Nanobody designs against a Sphingomonadaceae arsenate reductase

The target was an arsenate reductase from Sphingomonadaceae, or possibly one domain of it. Its site consisted of an alanine-rich helical surface bordered by loops carrying charged side chains.

Target sequence: MTVKVERGIRAGMKATIYHNPRCGTSRNALAILEEAGAVVTIVEYLKTPPSRETLARLYAKAGITPRQGLRVKEPAAAALAGAPDDAILDAMAADPILIERPIVKTEKGVVLARPADKVREVL

Starting nanobody (VHH, 117 residues): QVQLAESGGGLVQPGGSLRLSCSASGGIFGIPYMGWYRQAPGKQRELVASILQIKGVITNYADSVKGRFTISRDNVEKRVYLEMNNLKPEDTAVYYCNAKRGLDDYWGQGTQVTVSS

Modelled complex:
């Protein structure tokens, strides 16, 4: 049986998702990537945290600041009110729960996929 | 089997001072975010002060305690302190030490602070 690849989306496009399987938005973003036929690398960032340098590059490529990537629901986020971007990145490296998810990277760019449909911007 | 333990509570007159101490056991003290919360009878537990230690130290205070309370952290003794000055009757509550990292959320059993004439 030959599997047909979707024509409107590049077959075999490489994608990395910084994923939390306990998060509905993160699961929905992964599902969109899989439906598109992407070759997905899943990074469970809570277990294998990205480096501070990787986070900075992801946010820059996404066109957002580290503050825009901060998970404001976390108690430690209130402690970062008024903090400079460097301090926010340091905090995310020390406790990855502070990283808002999911972050999706493809050959076309990076997006913070909230809502999950934003993944389509980089497909 | 207490992982965080508070001490230093007691009865004090208005305008007085107390110093609360929180000791940590296990590997808990390595957690960068720690704080003091309080709960008065019939009220929800509220944040009083927090300390985030990464490369630098960032403190945060409830508006009601700014200028009167100071949170600090001693990494050698593995303790977090809350120095409370100019105490007021509305500061009466059970005070709890907290440490939070990721999904882990650790609480002590609490220490009573009573500010009364």
């Amino acid at each position: 049986m030959t599997v047909k690849v979707e024509r409107g989306i590049r077959a075999g496009m490489k994608a990395t998702i910084y994923h939390n399987p306990r998060c509905g938005t993160s699961r929905n973003a992964l599902a969109i990537l899989e439906e598109a036929g992407a070759v997905v690398t899943i990074v469970e960032y809570l277990k294998t945290p990205p480096s501070r340098e990787t986070l900075a590059r992801l946010y820059a490529k996404a066109g957002i600041t580290p503050r825009q990537g901060l998970r404001v629901k976390e108690p430690a986020a209130a402690a970062l009110a008024g903090a400079p971007d460097d301090a926010i990145l340091d905090a995310m490296a020390a406790d990855p729960i502070l990283i808002e998810r999911p972050i999706v990277k493809t050959e076309k760019g990076v997006v913070l996929a909230r809502p999950a449909d934003k993944v389509r911007e980089v497909l | 089997q207490v992982q965080l333990a508070e001490s230093g509570g007691g009865l004090v007159q208005p305008g007085g001072s107390l110093r609360l101490s929180c000791s940590a056991s296990g590997g808990i003290f390595g957690i960068p975010y720690m704080g003091w919360y309080r709960q008065a009878p019939g009220k929800q537990r509220e944040l009083v002060a927090s300390i985030l230690q990464i490369k630098g130290v960032i403190t945060n205070y409830a508006d009601s305690v700014k200028g009167r309370f100071t949170i600090s952290r001693d990494n050698v003794e593995k303790r977090v302190y809350l120095e409370m000055n100019n105490l007021k009757p509305e500061d009466t509550a059970v005070y709890y030490c907290n440490a939070k990292r990721g999904l882990d959320d650790y609480w002590g059993q609490g220490t009573q602070v009573t500010v009364s004439s």

All structures and effects described here came from computation, not from experiment. Numbering is sequential along each chain and follows no antibody scheme, and residues belong to the binder unless assigned to the target.

In the starting model, CDR1 rested Tyr33 on target Pro75 and Ala76, while CDR2 laid Leu52, Ile54 and Ile58 against the helices. Lys55 formed a salt bridge with target Asp90, as did Lys100 with target Glu74. Each candidate was built on, and compared with, the best design up to that point, called the parent.

1. With valine in place of Ile54, predicted affinity went sharply down. The isoleucine had rested against target Ala87, Asp90 and Ala91, whereas the valine candidate could not be placed reliably on the target. Valine is one carbon smaller, and alanines offer little bulk to close a gap, so the lost reach probably mattered.

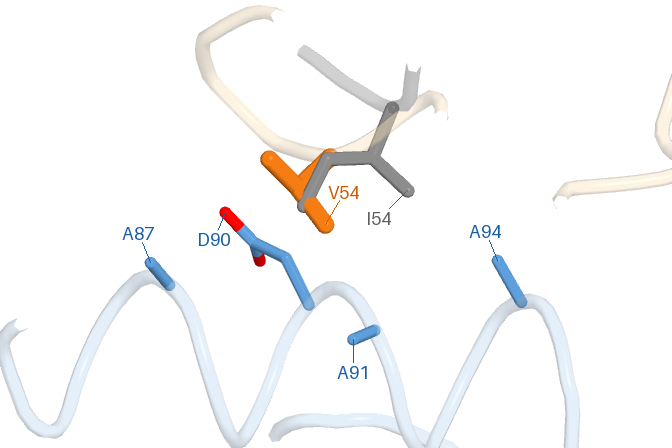
Valine (orange) in place of Ile54 (gray), with target Ala87, Asp90, Ala91 and Ala94 in blue. Dashes in these pictures mark polar contacts in a single prediction; the description keeps to bonds found in a majority of the models.

2. Swapping in lysine in place of Arg101 gave a stronger predicted binder, which became the parent. The CDR3 arginine had only grazed target Asp95, and lysine grazed both target Ala94 and Asp95. The positive charge was preserved, and such faint contacts did not explain the gain.

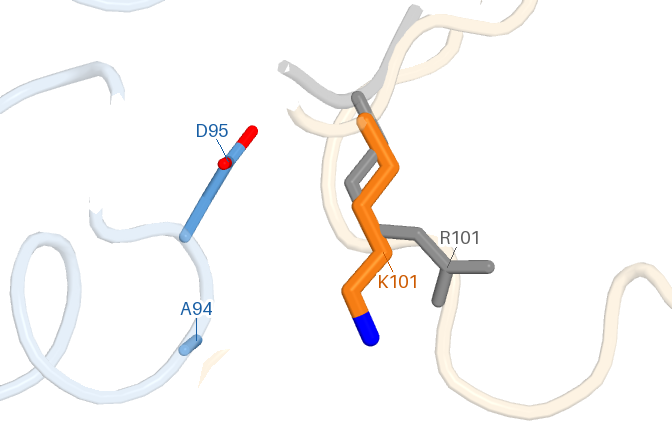
Lysine in place of Arg101, beside target Ala94 and Asp95.

3. The candidate with leucine in place of Tyr33 was predicted to bind far less tightly than the parent. The tyrosine had covered target Pro75 and Ala76, and with leucine no dependable complex emerged. Flat aromatic rings stack well on proline, which a branched side chain probably could not imitate.

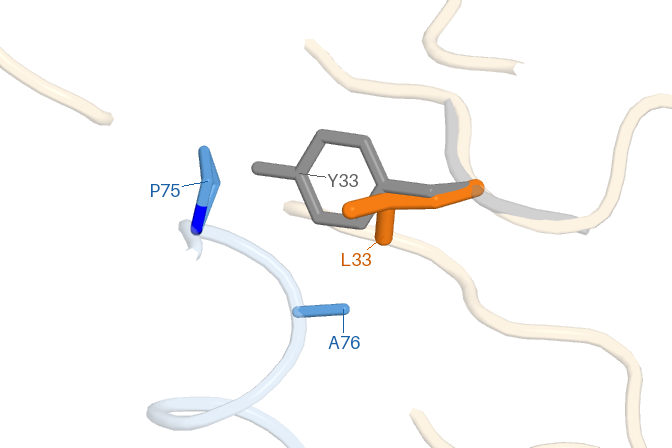
Leucine in place of Tyr33, overlaid on the parent's pose, with target Pro75 and Ala76.

4. Serine in place of Gly102 was expected to lower affinity. It kept glycine's backbone hydrogen bond to target Asp95 and added a hydrogen bond of its own to that residue, so the contacts did not account for the loss. CDR3 may have needed a backbone shape that glycine adopts more easily.

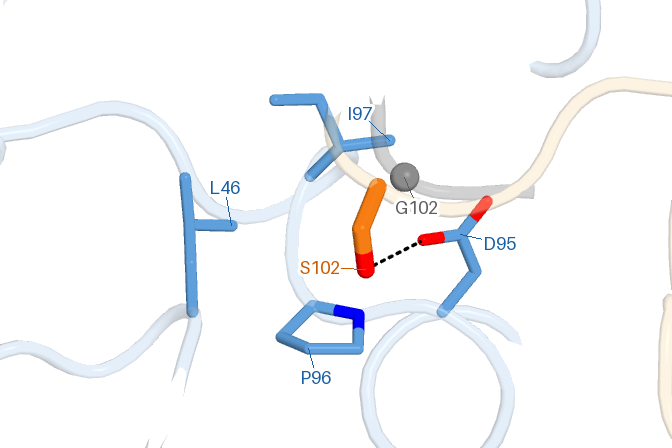
Serine in place of Gly102, near target Leu46, Asp95, Pro96 and Ile97.

5. With phenylalanine in place of Ile58, predicted affinity went sharply up, and the change was carried forward. Isoleucine had covered only target Ala79, while the ring spread over target Ala79, Leu80, Ala83 and Ala87. A broad nonpolar face probably suited this patch of mostly small side chains. Elsewhere, framework Asn60 settled on target Ala78, Lys101 settled on target Asp95, and Lys55 no longer sat near the like charge of target Arg52.

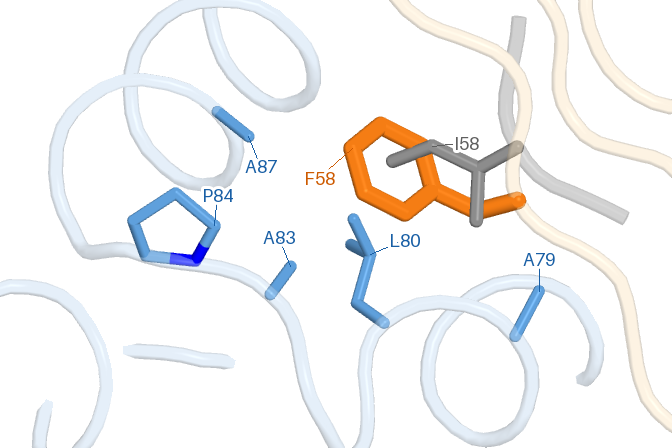
Phenylalanine in place of Ile58, with target Ala79, Leu80, Ala83 and Ala87.

6. Swapping in methionine in place of Ile54 and leucine in place of Phe58 gave a much weaker predicted binder. Methionine kept the contacts with target Asp90 and Ala91, and Leu52 gained one with target Ala79. Leu58, however, only skimmed target Ala79, Leu80 and Ala83 and missed target Ala87. Loss of the ring was a plausible cause, though neither change was tested separately.

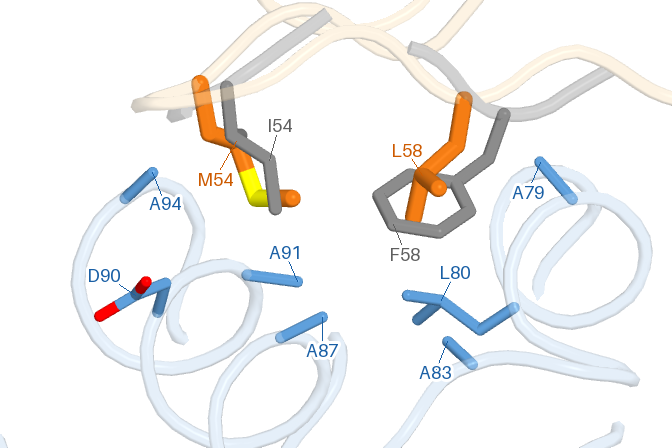
Methionine in place of Ile54 and leucine in place of Phe58, with target Ala79, Leu80, Asp90 and Ala91.

7. The candidate with phenylalanine in place of Tyr33 and proline in place of Leu103 was predicted to bind far less tightly. In the parent, Tyr33 lay on target Pro75 and Ala76, and Leu103 brushed target Arg22 and Ile97. The candidate had no trustworthy placement. Proline might have distorted CDR3, but this pair could not separate that from the loss of the tyrosine hydroxyl.

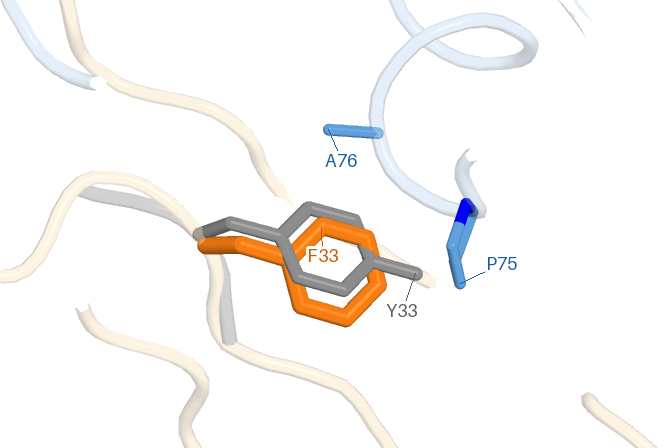
Phenylalanine in place of Tyr33, overlaid on the parent's pose, with target Pro75 and Ala76.

8. Asparagine in place of Leu52, together with alanine in place of Gly102, was expected to lower affinity greatly. Leu52 had leaned on target Leu80, and Gly102 had hydrogen-bonded to target Asp95. The new complex was too uncertain to read. A polar amide against leucine, an extra methyl group in CDR3, or both could have been responsible.

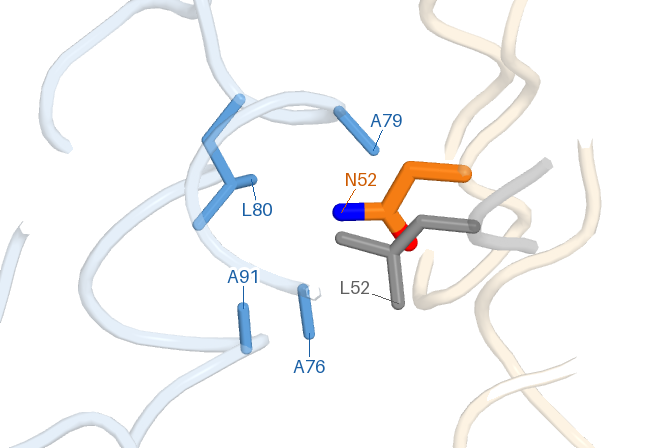
Asparagine in place of Leu52, near target Ala76, Ala79, Leu80 and Ala91.

9. With aspartate in place of Thr59, predicted affinity stayed about level, and the parent was retained. Both residues made only glancing contact with target Ala79, suggesting that this CDR2 position was peripheral enough to tolerate a negative charge.

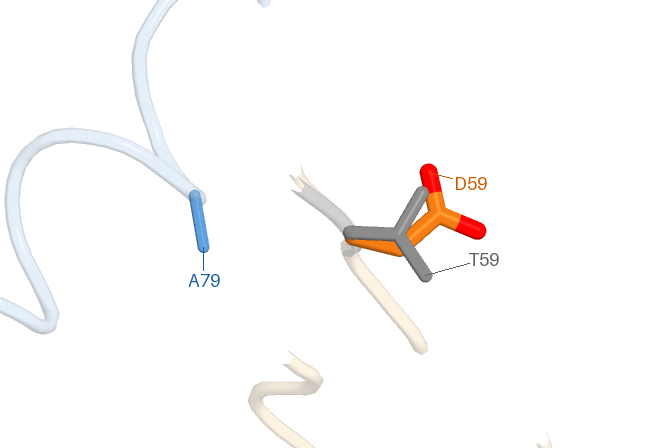
Aspartate in place of Thr59, beside target Ala79.

10. Swapping in phenylalanine in place of Ile54 and glycine in place of Lys101 gave a much weaker predicted binder. The nanobody sat differently, with position 54 moving from target Asp90 and Ala91 to target Ala76, Leu80, Ala91 and Leu98. Position 101 left target Asp95 and just reached target Gly82. Either the ring's bulk or the loss of lysine beside an acidic residue may have driven the shift.

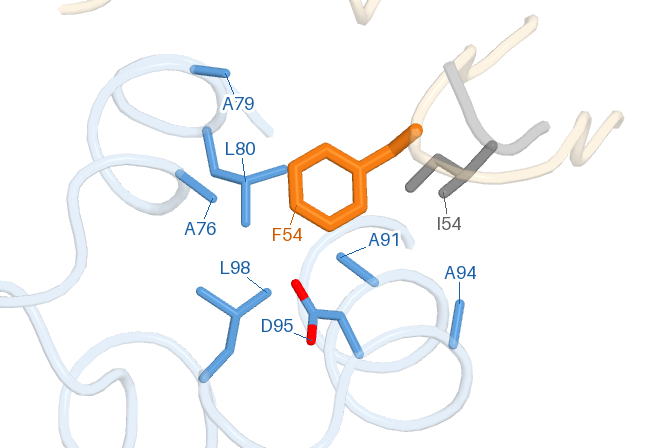
Phenylalanine in place of Ile54, with target Ala76, Leu80, Ala91 and Leu98.

11. The candidate with leucine in place of Lys100 was predicted to bind far less tightly. This CDR3 lysine lay against target Pro75 in the parent and had paired with target Glu74 in the starting model. Leucine yielded no credible binding arrangement, suggesting that nonpolar bulk could not replace lysine's length or charge.

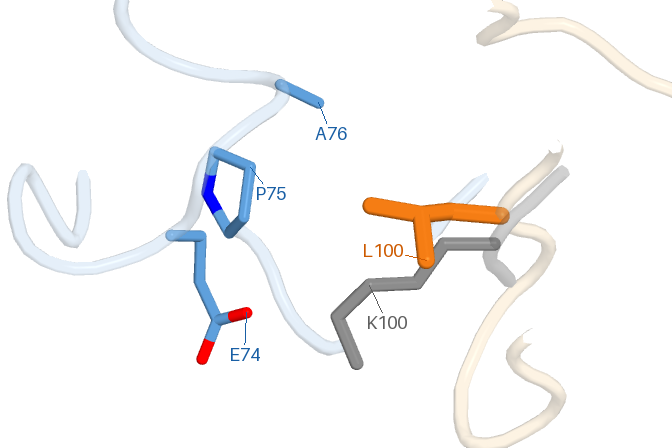
Leucine in place of Lys100, near target Glu74, Pro75 and Ala76.

12. Threonine in place of Ser50 was expected to lower affinity greatly. Serine had scarcely met target Ala79, yet with threonine the nanobody's placement became uncertain. So slight a contact did not explain the result, although the added methyl group may have crowded neighbouring binder residues.

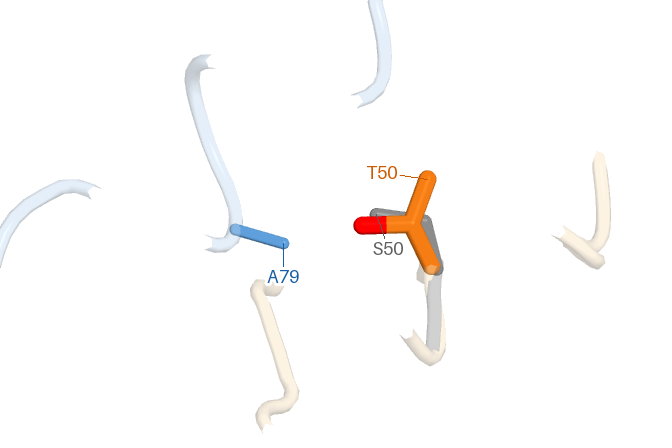
Threonine in place of Ser50, overlaid on the parent's pose, with target Ala79.

13. With asparagine in place of Leu103, predicted affinity went sharply down. Leucine had brushed target Arg22 and Ile97, and asparagine brushed only the latter. The penalty exceeded what these light contacts suggested, and may have reflected a need for nonpolar surface there.

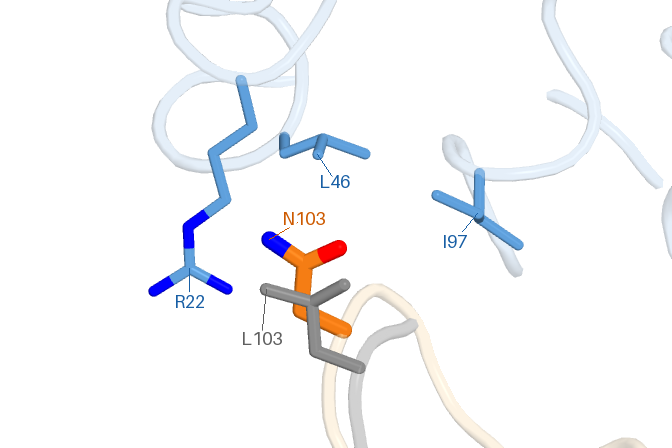
Asparagine in place of Leu103, near target Arg22, Leu46 and Ile97.

14. Swapping in isoleucine in place of Tyr33 gave a much weaker predicted binder. The tyrosine's contact with target Pro75 and Ala76 gave way to a poorly defined complex. As with leucine, hydrophobicity without a ring appeared insufficient.

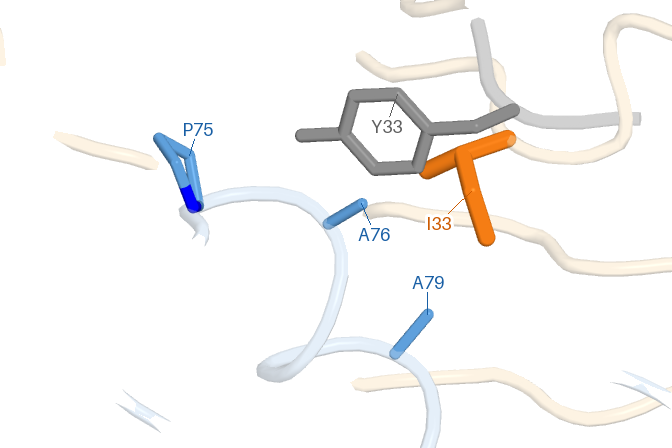
Isoleucine in place of Tyr33, near target Pro75, Ala76 and Ala79.

15. The candidate with isoleucine in place of Phe58 and asparagine in place of Thr59 was predicted to bind far less tightly. It gave up the ring spanning target Ala79, Leu80, Ala83 and Ala87, and could not be positioned with confidence. Undoing the earlier gain at position 58 probably contributed. Thr59 had only grazed target Ala79, but a cost from asparagine could not be excluded.

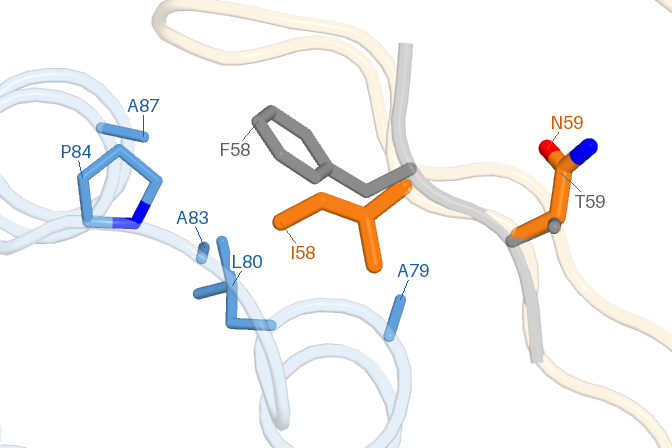
Isoleucine in place of Phe58 and asparagine in place of Thr59, overlaid on the parent's pose, with target Ala79, Leu80, Ala83 and Ala87.

16. Phenylalanine in place of Tyr33, together with tyrosine in place of Leu103, was expected to raise affinity, and both changes were carried forward. Phe33 preserved the contacts with target Pro75 and Ala76. Where leucine had made only light contact, Tyr103 pressed against target Arg22, Leu46 and Ile97 and hydrogen-bonded to target Asn20. Candidate 7 differed only in having proline at 103, so the predictions clearly preferred tyrosine to proline. The new contacts probably also explained the gain over the parent, though neither change was tested alone.

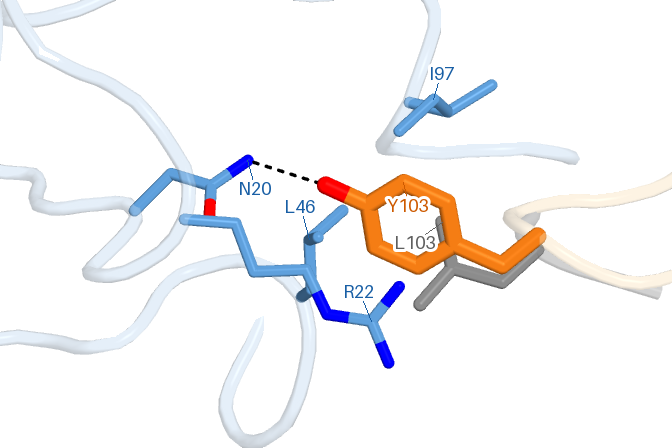
Tyrosine in place of Leu103, with target Asn20, Arg22, Leu46 and Ile97.

17. With tyrosine in place of Phe58, predicted affinity stayed about level, and phenylalanine was kept. Both rings covered target Ala79, Ala83 and Ala87, so the hydroxyl appeared to matter little. Lys55 gained a salt bridge with target Asp90, without evident net benefit.

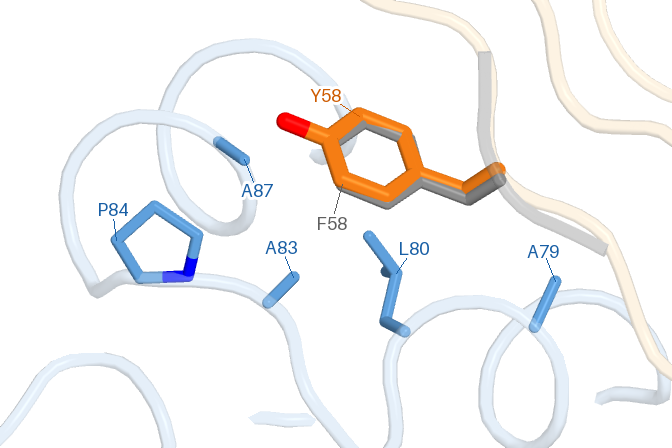
Tyrosine in place of Phe58, with target Ala79, Leu80, Ala83 and Ala87.

18. Swapping in aspartate in place of Gly102 gave a much weaker predicted binder. Glycine's backbone had hydrogen-bonded to target Asp95, whereas this candidate found no convincing fit. Repulsion between the two aspartates may have added to the cost of giving up glycine, already suggested by serine.

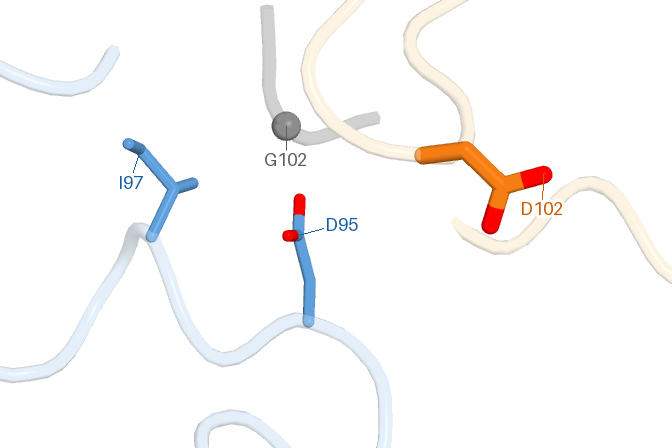
Aspartate in place of Gly102, overlaid on the parent's pose, with target Asp95 and Ile97.

19. The candidate with arginine in place of Lys55 was predicted to bind about as tightly as the parent, and was not adopted. Lysine had rested against target Asp90. Arginine formed a salt bridge with it but also approached the positive charge of target Arg52, so attraction and repulsion may have cancelled.

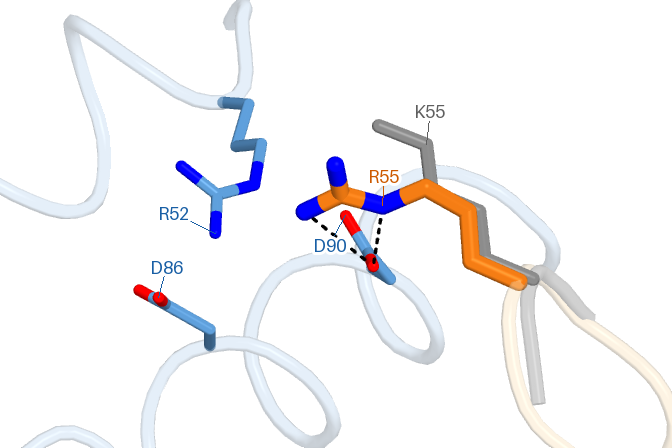
Arginine in place of Lys55, near target Arg52, Asp86 and Asp90.

The best design overall was candidate 16, which differed from the start by Phe33, Phe58, Lys101 and Tyr103. Its interface was modelled with confidence, and it was predicted to bind far more strongly than the starting nanobody.

Final sequence: QVQLAESGGGLVQPGGSLRLSCSASGGIFGIPFMGWYRQAPGKQRELVASILQIKGVFTNYADSVKGRFTISRDNVEKRVYLEMNNLKPEDTAVYYCNAKKGYDDYWGQGTQVTVSS

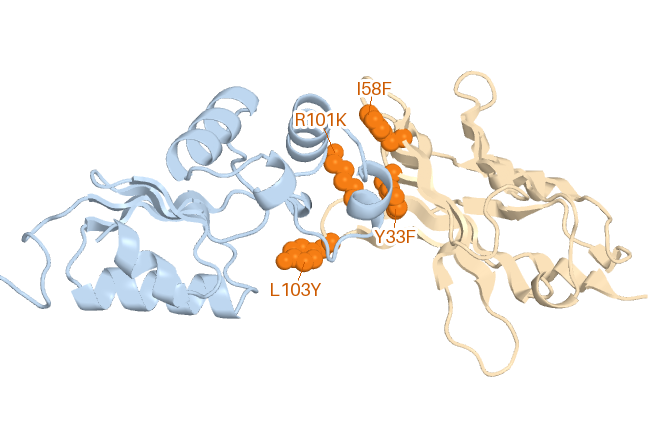
The final complex, with the target in pale blue, the binder in pale orange and the side chains that differ from the start as orange spheres.

Against this target, the predictions favored aromatic rings at three positions. Position 58 took phenylalanine or tyrosine over the target's alanine-rich patch, and introducing a ring there gave the largest gain. Position 33 held either ring against target Pro75 and Ala76. Position 103 did best as tyrosine, tested alongside Phe33, combining nonpolar contact with a hydrogen bond to target Asn20.

Around these rings, the predictions favored isoleucine at 54 against target Ala87, Asp90 and Ala91, lysine at 100 near target Glu74 and Pro75, and lysine at 101 and glycine at 102 beside target Asp95. They also supported keeping Ser50 and, on weaker evidence, Leu52 against target Leu80. Aspartate at 59 and arginine at 55 were tolerated without gain. The predictions argued against aliphatic residues at 33 or 58, a shorter side chain at 54, leucine at 100, every tested replacement of Gly102, and proline or asparagine at 103.